Client: The target is bacterial Hfq, an RNA-binding protein. Its sequence is: MAKSQINVQDQFLNKVRKEKIWVNVQLTTGKELEGYITSFDNFSLILKSSTDQLIYKHAISCISPYDKTGKFQTFEEKPGT

The starting binder is an antibody Fv: VH: EVQLLESGGGLVQPGGSLRLSCAASGFTFRGSTMSWVRQAPGKGLEWVSTINASKRFIYYADSVQGRFTISRDNSKNTLYLQMNSLRAEDTAVYYCAKFIFLFDTDKRSYWGQGTLVTVSS VL: QSVLTQPPSASGTPGQRVTISCSGSSSKTEDLVFSWYQQLPGTAPKLLIYSNNLRPSGVPDRFSGSKSGTSASLAISGLRSEDEADYYCQGFDLFRFRHVFGGGTKLTVL

In silico complex, binder last:
């Protein structure tokens, strides 16, 4: 049975974590980090690349997923064509 | 006070080009994902393009892909839309907008008043 | 054509409750996050609802949003004459970073 309210942030974070989607994390300073999101809570997330980084959510301005090949999503590509 | 001010609209012939600008103030432009939305006269809203703060992630509607180029100058707090190979169906008011993204601490959406582009011979 | 379908018109009388639907056309719309905008004639759209059901500051609580599967709904309770406007749903695809607007609904207050 569907809940009456969906936490969209958790929906996004869970999906990128479960599907192991490489992401770009843009900080409010304009700096960018990349990696996999391996865990998160209400306040922070762990971004894993060559090292693990704890990133507080209040420091994030945007998270942009790459496609499953790790390419930038600058153009739409048709899935499985 | 937040302000988005579009400019560069006007009358242009089919096949022509225009460059739209959007001057932003009152929020942290360089940390924001920005979009263009258009509305043909008497019609609905249509998303056109989105660019992230670093310019590395750029998305276009299928209707404009290959003809329009979104860009930004973060030092001037300005968003751009270069429109090439214009067609009659591109006639619209073009809005500069900031949508609420999932992690924004500022839970407000910002829209300009729009600039009219008319493509007509 | 939009993948989000709205009725082209809706109406109500002052004090009544009106709902406006926004229906996704396929399973490809199941991951959309919905927003709703009000557009008064000659003005830019104004955000009413984001993240399916959240109101930004300054939007009265008589505006409410919900999502069920691939569809969203905007409810307006305590209808007022100033609510006469065009209303648009917007879907955002979390993973493609693409947006889509519904065709819009013209709300008339009788």
């Amino acid at each position: 049975m569907a809940k009456s309210q969906i936490n969209v942030q958790d929906q996004f974070l869970n999906k990128v974590r479960k599907e192991k989607i490489w992401v770009n994390v843009q900080l409010t300073t304009g700096k960018e980090l990349e990696g996999y999101i391996t865990s998160f809570d209400n306040f922070s997330l762990i971004l894993k690349s060559s090292t693990d980084q704890l990133i507080y959510k209040h420091a994030i301005s945007c998270i942009s997923p790459y496609d499953k090949t790790g390419k930038f999503q600058t153009f739409e590509e048709k899935p499985g064509t | 006070e937040v302000q988005l001010l579009e400019s560069g609209g006007g009358l242009v012939q089919p096949g022509g080009s225009l460059r739209l600008s959007c001057a932003a103030s009152g929020f942290t432009f360089r940390g924001s994902t920005m979009s263009w939305v258009r509305q043909a006269p008497g019609k609905g809203l249509e998303w056109v393009s989105t660019i992230n703060a670093s310019k590395r992630f750029i998305y276009y509607a299928d209707s404009v892909q290959g003809r329009f180029t979104i860009s930004r100058d973060n030092s001037k707090n300005t968003l751009y839309l270069q429109m090439n190979s214009l067609r009659a169906e591109d006639t619209a008011v073009y809005y500069c907008a900031k949508f609420i993204f999932l992690f924004d601490t500022d839970k407000r959406s910002y829209w300009g008043q729009g600039t009219l582009v008319t493509v007509s011979s | 054509q939009s993948v989000l379908t709205q009725p082209p018109s809706a109406s109500g009388t002052p004090g009544q409750r009106v709902t406006i639907s926004c229906s996704g056309s396929s399973s490809k719309t199941e991951d959309l996050v919905f927003s709703w905008y009000q557009q008064l004639p000659g003005t830019a759209p104004k955000l009413l609802i984001y993240s399916n059901n959240l109101r930004p500051s300054g939007v009265p609580d008589r505006f409410s949003g919900s999502k069920s599967g691939t569809s969203a709904s905007l409810a307006i309770s305590g209808l007022r004459s100033e609510d006469e406007a065009d209303y648009y749903c917007q879907g955002f695809d979390l993973f493609r970073f693409r947006h889509v607007f519904g065709g819009g609904t013209k709300l008339t207050v009788l």

Where does it sit?

Consultant: Against a helix carrying Val8, Phe12 and Lys15, and strands around Gln26 and Ser61. Target residues have no prefix; H: and L: mark the binder's heavy and light chains, each numbered sequentially. All structures and shifts in binding here are computed, not measured.

Client: Would you expect L:Phe95 to His to destabilise the complex?

Consultant: Yes, it is likely destabilised. In CDR-L3, the phenylalanine rests against Phe12 and Lys15. The mutant has no reliable pose, so I can only infer that a smaller, more polar ring suits this patch less well.

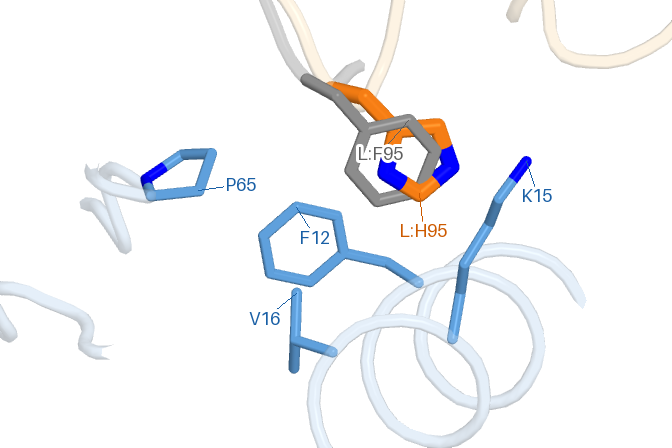
L:Phe95 (gray) to His (orange), with target residues including Phe12 and Lys15 in blue. Each close-up shows one of several predicted models, with close polar atoms joined by dashes; the discussion ignores those that don't recur across predictions.

Client: Does the binder bind better with L:Asn53 to Leu?

Consultant: No, the prediction is about the same. This CDR-L2 asparagine grazes Ser4, whereas leucine settles against it. H:Thr33 also gains a hydrogen bond to Gln26, and L:Leu54 meets Ala2. The extra contacts bring no clear benefit, so the parent sequence stays.

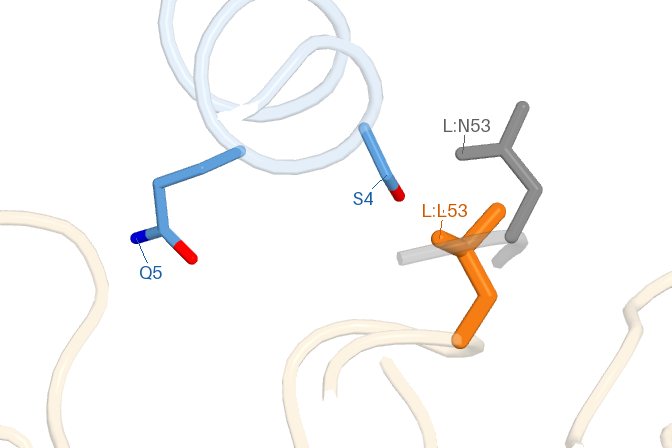
L:Asn53 to Leu, beside target Ser4 and Gln5.

Client: Tell me if L:Phe97 to Ile compromises binding.

Consultant: Yes, predicted binding is compromised. This CDR-L3 ring lies across Cys62, Ser64 and Pro65, and with isoleucine the binder's placement becomes uncertain. A branched side chain probably cannot cover the same surface as a flat ring.

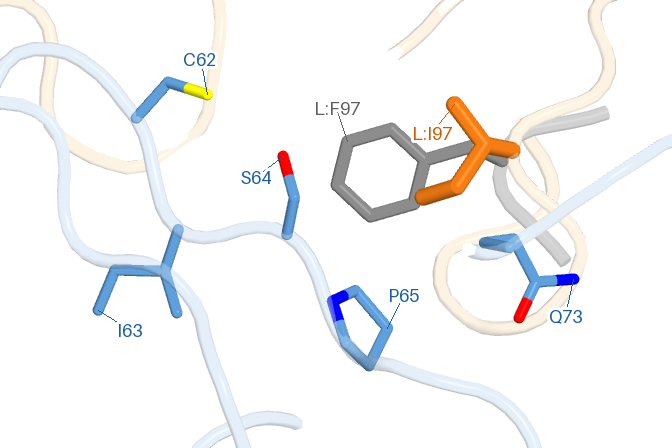
L:Phe97 to Ile, near target Cys62, Ser64 and Pro65.

Client: Would H:Phe101 to Val destabilise the complex?

Consultant: No, stability likely stays the same. Valine gives up this CDR-H3 ring's contact with Cys62. The H:Ala53 backbone hydrogen bond to Gln26 and the L:Leu94 contact with Phe12 also go. The ring seems dispensable, but the change is not kept.

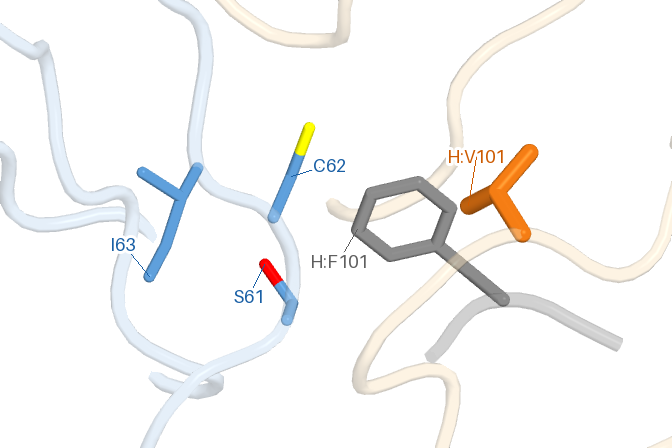
H:Phe101 to Val, with target Ser61, Cys62 and Ile63.

Client: Is binding better with L:Leu94 to Ile?

Consultant: Yes, it is predicted to be better, and this becomes the parent sequence. Both isomers contact Phe12 from CDR-L3, but the pose shifts. H:Thr33 gains a hydrogen bond to Gln26, H:Asp104 meets Ser61, and H:Thr105 forms a backbone-to-backbone hydrogen bond with Ile60, which H:Phe103 stops touching. Branching nearer the backbone may reseat the binder to the heavy chain's advantage.

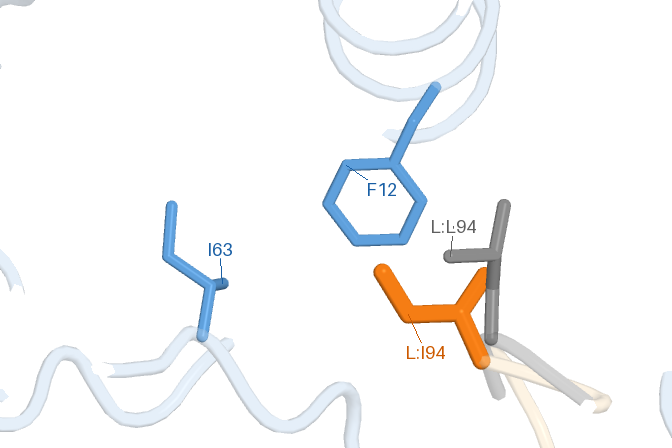
L:Leu94 to Ile near target Phe12 and Ile63, with the old binder laid onto the new pose.

Client: Tell me whether H:Thr33 to Leu compromises binding.

Consultant: Yes, severely in the model. The CDR-H1 threonine hydrogen-bonds to Gln26, and the mutant finds no dependable pose. Leucine lacks the hydroxyl and is bulkier; either could matter beside a polar amide.

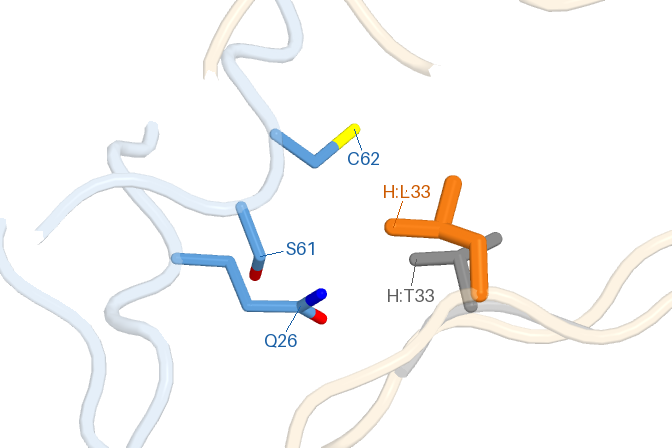
H:Thr33 to Leu, laid onto the earlier pose near target Gln26, Ser61 and Cys62.

Client: Would you expect H:Asp104 to Gln to destabilise the complex?

Consultant: Yes, likely by a lot. The CDR-H3 aspartate sits against Ser61, while glutamine leaves the docking unresolved. A short, charged side chain may fit better or support the loop's shape, though one contact hardly explains so large a loss.

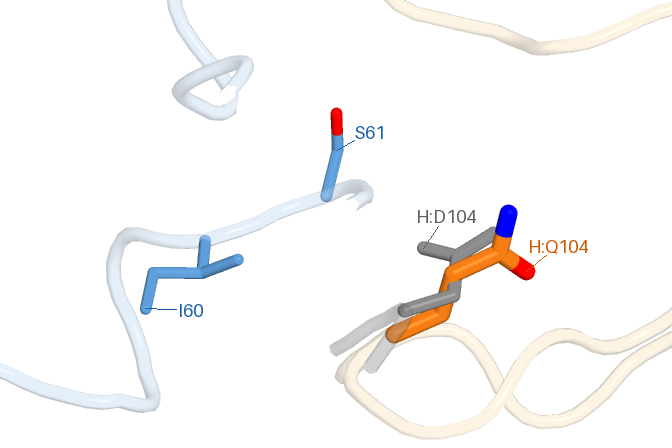
H:Asp104 to Gln, beside target Ile60 and Ser61.

Client: Does L:Asn52 to Lys improve binding?

Consultant: No, predicted binding is far worse. This CDR-L2 asparagine only brushes Val8, yet the mutant cannot be placed with confidence. Perhaps a long, charged side chain is hard to accommodate beside that nonpolar residue.

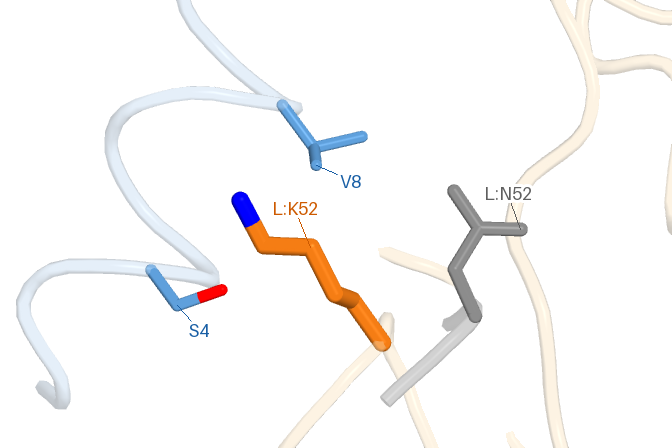
L:Asn52 to Lys, with target Ser4 and Val8.

Client: Tell me if H:Phe103 to Tyr compromises binding.

Consultant: Yes, computed binding falls sharply. This CDR-H3 ring nestles among Gln9, Phe12, Leu13 and Ile63, between helix and strand. Tyrosine yields no convincing pose, suggesting that this largely hydrophobic pocket lacks room or a partner for its hydroxyl.

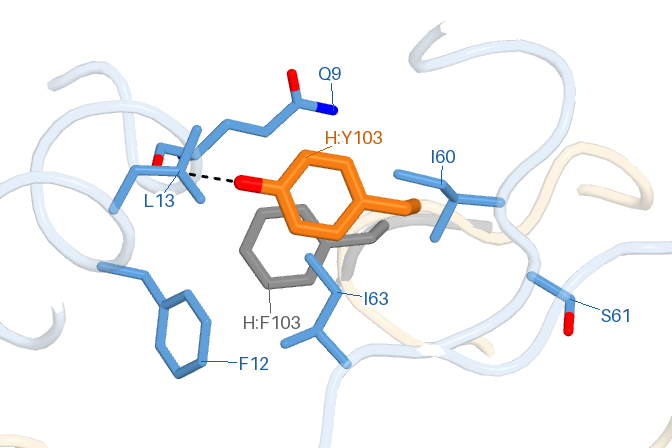
H:Phe103 to Tyr, among target Gln9, Phe12, Leu13 and Ile63.

Client: Would H:Tyr59 to Gly destabilise the complex?

Consultant: Yes, it is likely much less stable, with no settled arrangement. This CDR-H2 tyrosine has no consistent target contact, so contacts do not explain it. The ring may brace neighbouring binder loops.

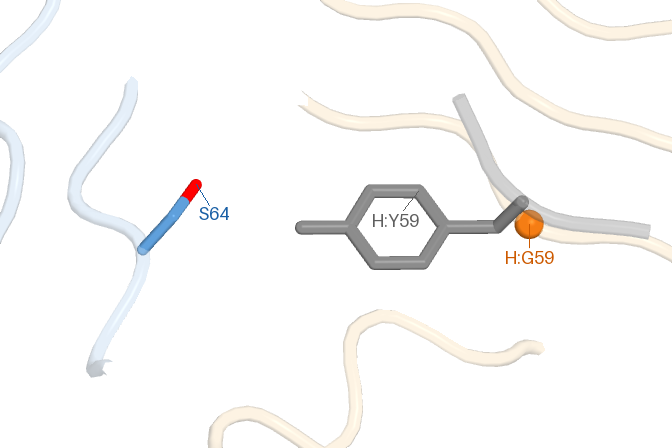
H:Tyr59 to Gly, laid onto the earlier pose near target Ser64.

Client: Does the binder do better with L:Thr29 to Gly?

Consultant: No, it is predicted to do worse. Neither residue holds a target contact from this CDR-L1 position. H:Phe103 regains Ile60, but H:Asp104 leaves Ser61 and H:Thr105 loses its backbone bond to Ile60. Glycine's flexibility may alter how the binder sits.

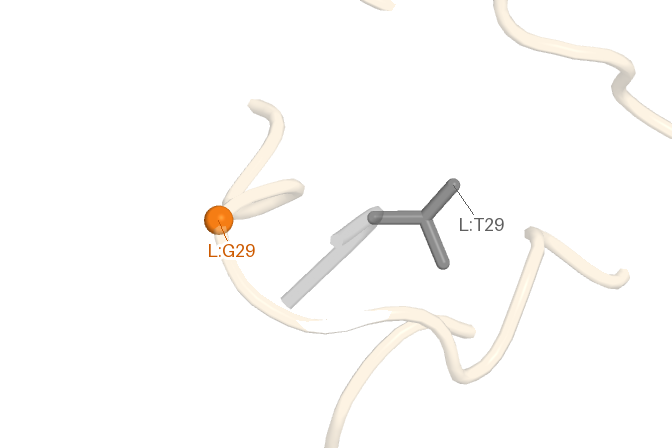
L:Thr29 to Gly, with the old binder laid onto the new pose and no target residue close enough to draw.

Client: Tell me whether H:Tyr59 to Asp compromises binding.

Consultant: Yes, the expected loss is large. The tyrosine has no steady target contact to lose, yet the pose again becomes unreliable. Since both glycine and aspartate fare badly, a supporting role for the ring is plausible.

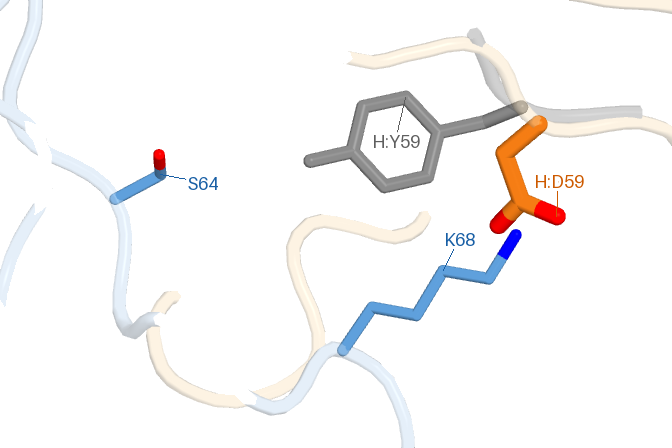
H:Tyr59 to Asp, with target Ser64 and Lys68.

Client: Would you expect H:Leu102 to Phe to destabilise the complex?

Consultant: Yes, it is likely greatly destabilised. This CDR-H3 leucine fits against Val8, Gln9 and Phe12, and its backbone hydrogen-bonds to Gln9. No trustworthy pose emerges with phenylalanine, which is also hydrophobic but probably too large for this spot on the helix.

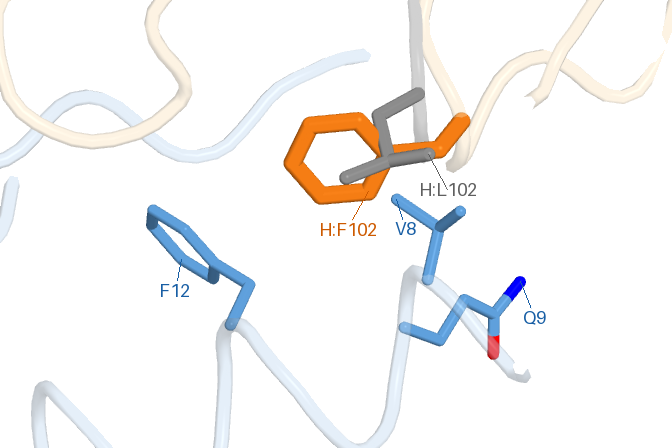
H:Leu102 to Phe, against target Val8, Gln9 and Phe12.

Client: Is the target bound better with H:Gly31 to Ile?

Consultant: Yes, modelled binding improves, and the change joins L:Ile94 in the parent sequence. The CDR-H1 glycine offers a backbone hydrogen bond to Ser61; isoleucine instead leans on Thr28, and the pose shifts. Backbone hydrogen bonds form from H:Leu102 to Gln5 and from L:Ser51 to Ser4, and H:Phe103 recovers Ile60. Meanwhile, H:Thr33 and H:Ala53 lose their hydrogen bonds to Gln26, and H:Asn52 loses one to Glu32. The added nonpolar packing and helix contacts presumably outweigh those losses.

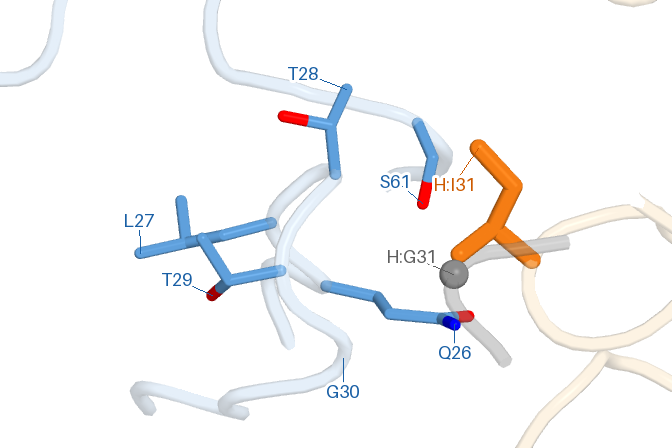
H:Gly31 to Ile, near target Gln26, Thr28 and Ser61.

Client: Tell me if H:Phe101 to Glu compromises binding.

Consultant: It doesn't; it is predicted to strengthen it, and the change is kept. In the parent sequence, the ring now only skims Gln5. Glutamate lightly touches Gln5, Ser61 and Cys62, with no salt bridge to explain the gain. As with valine, the ring appears unnecessary, and a polar side chain may better suit these mostly polar neighbours.

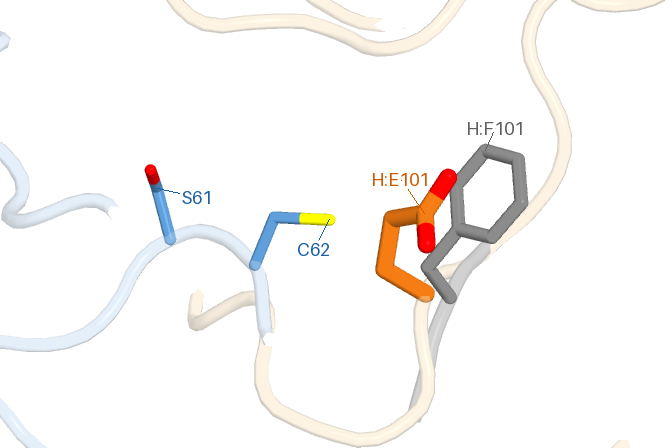
H:Phe101 to Glu, beside target Ser61 and Cys62.

Client: Which mutant is best overall?

Consultant: The one combining L:Leu94 to Ile, H:Gly31 to Ile and H:Phe101 to Glu. It is predicted to bind far better than the start, with a confidently modelled interface. Its sequence is: VH: EVQLLESGGGLVQPGGSLRLSCAASGFTFRISTMSWVRQAPGKGLEWVSTINASKRFIYYADSVQGRFTISRDNSKNTLYLQMNSLRAEDTAVYYCAKFIELFDTDKRSYWGQGTLVTVSS VL: QSVLTQPPSASGTPGQRVTISCSGSSSKTEDLVFSWYQQLPGTAPKLLIYSNNLRPSGVPDRFSGSKSGTSASLAISGLRSEDEADYYCQGFDIFRFRHVFGGGTKLTVL

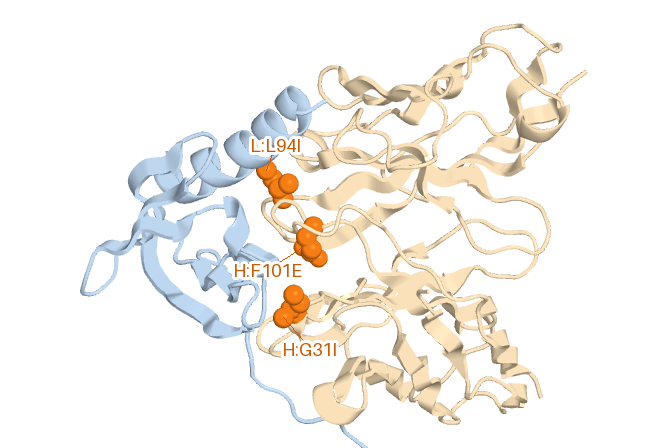
The final complex, with the target pale blue, the binder pale orange and the changed side chains as orange spheres.

Client: So what does this target want from a binder?

Consultant: The predictions favor a closely fitted hydrophobic centre around Phe12: H:Leu102 on the helix, H:Phe103 between helix and strand, and L:Ile94 alongside. They prefer the rings of L:Phe95 by Lys15 and L:Phe97 by Pro65, the branched H:Ile31 against Thr28, and the polar H:Glu101. Salt bridges from H:Arg56 to Glu32 and L:Asp31 to Lys15 appear in both starting and final designs, as does H:Phe57 against Tyr66, though no mutant tests them.

They disfavor enlarging H:Leu102, adding a hydroxyl to H:Phe103, or exchanging the short, polar H:Thr33, H:Asp104 and L:Asn52 for the longer residues tried. They also favor keeping H:Tyr59 and L:Thr29, which seem to support the interface without steadily touching the target.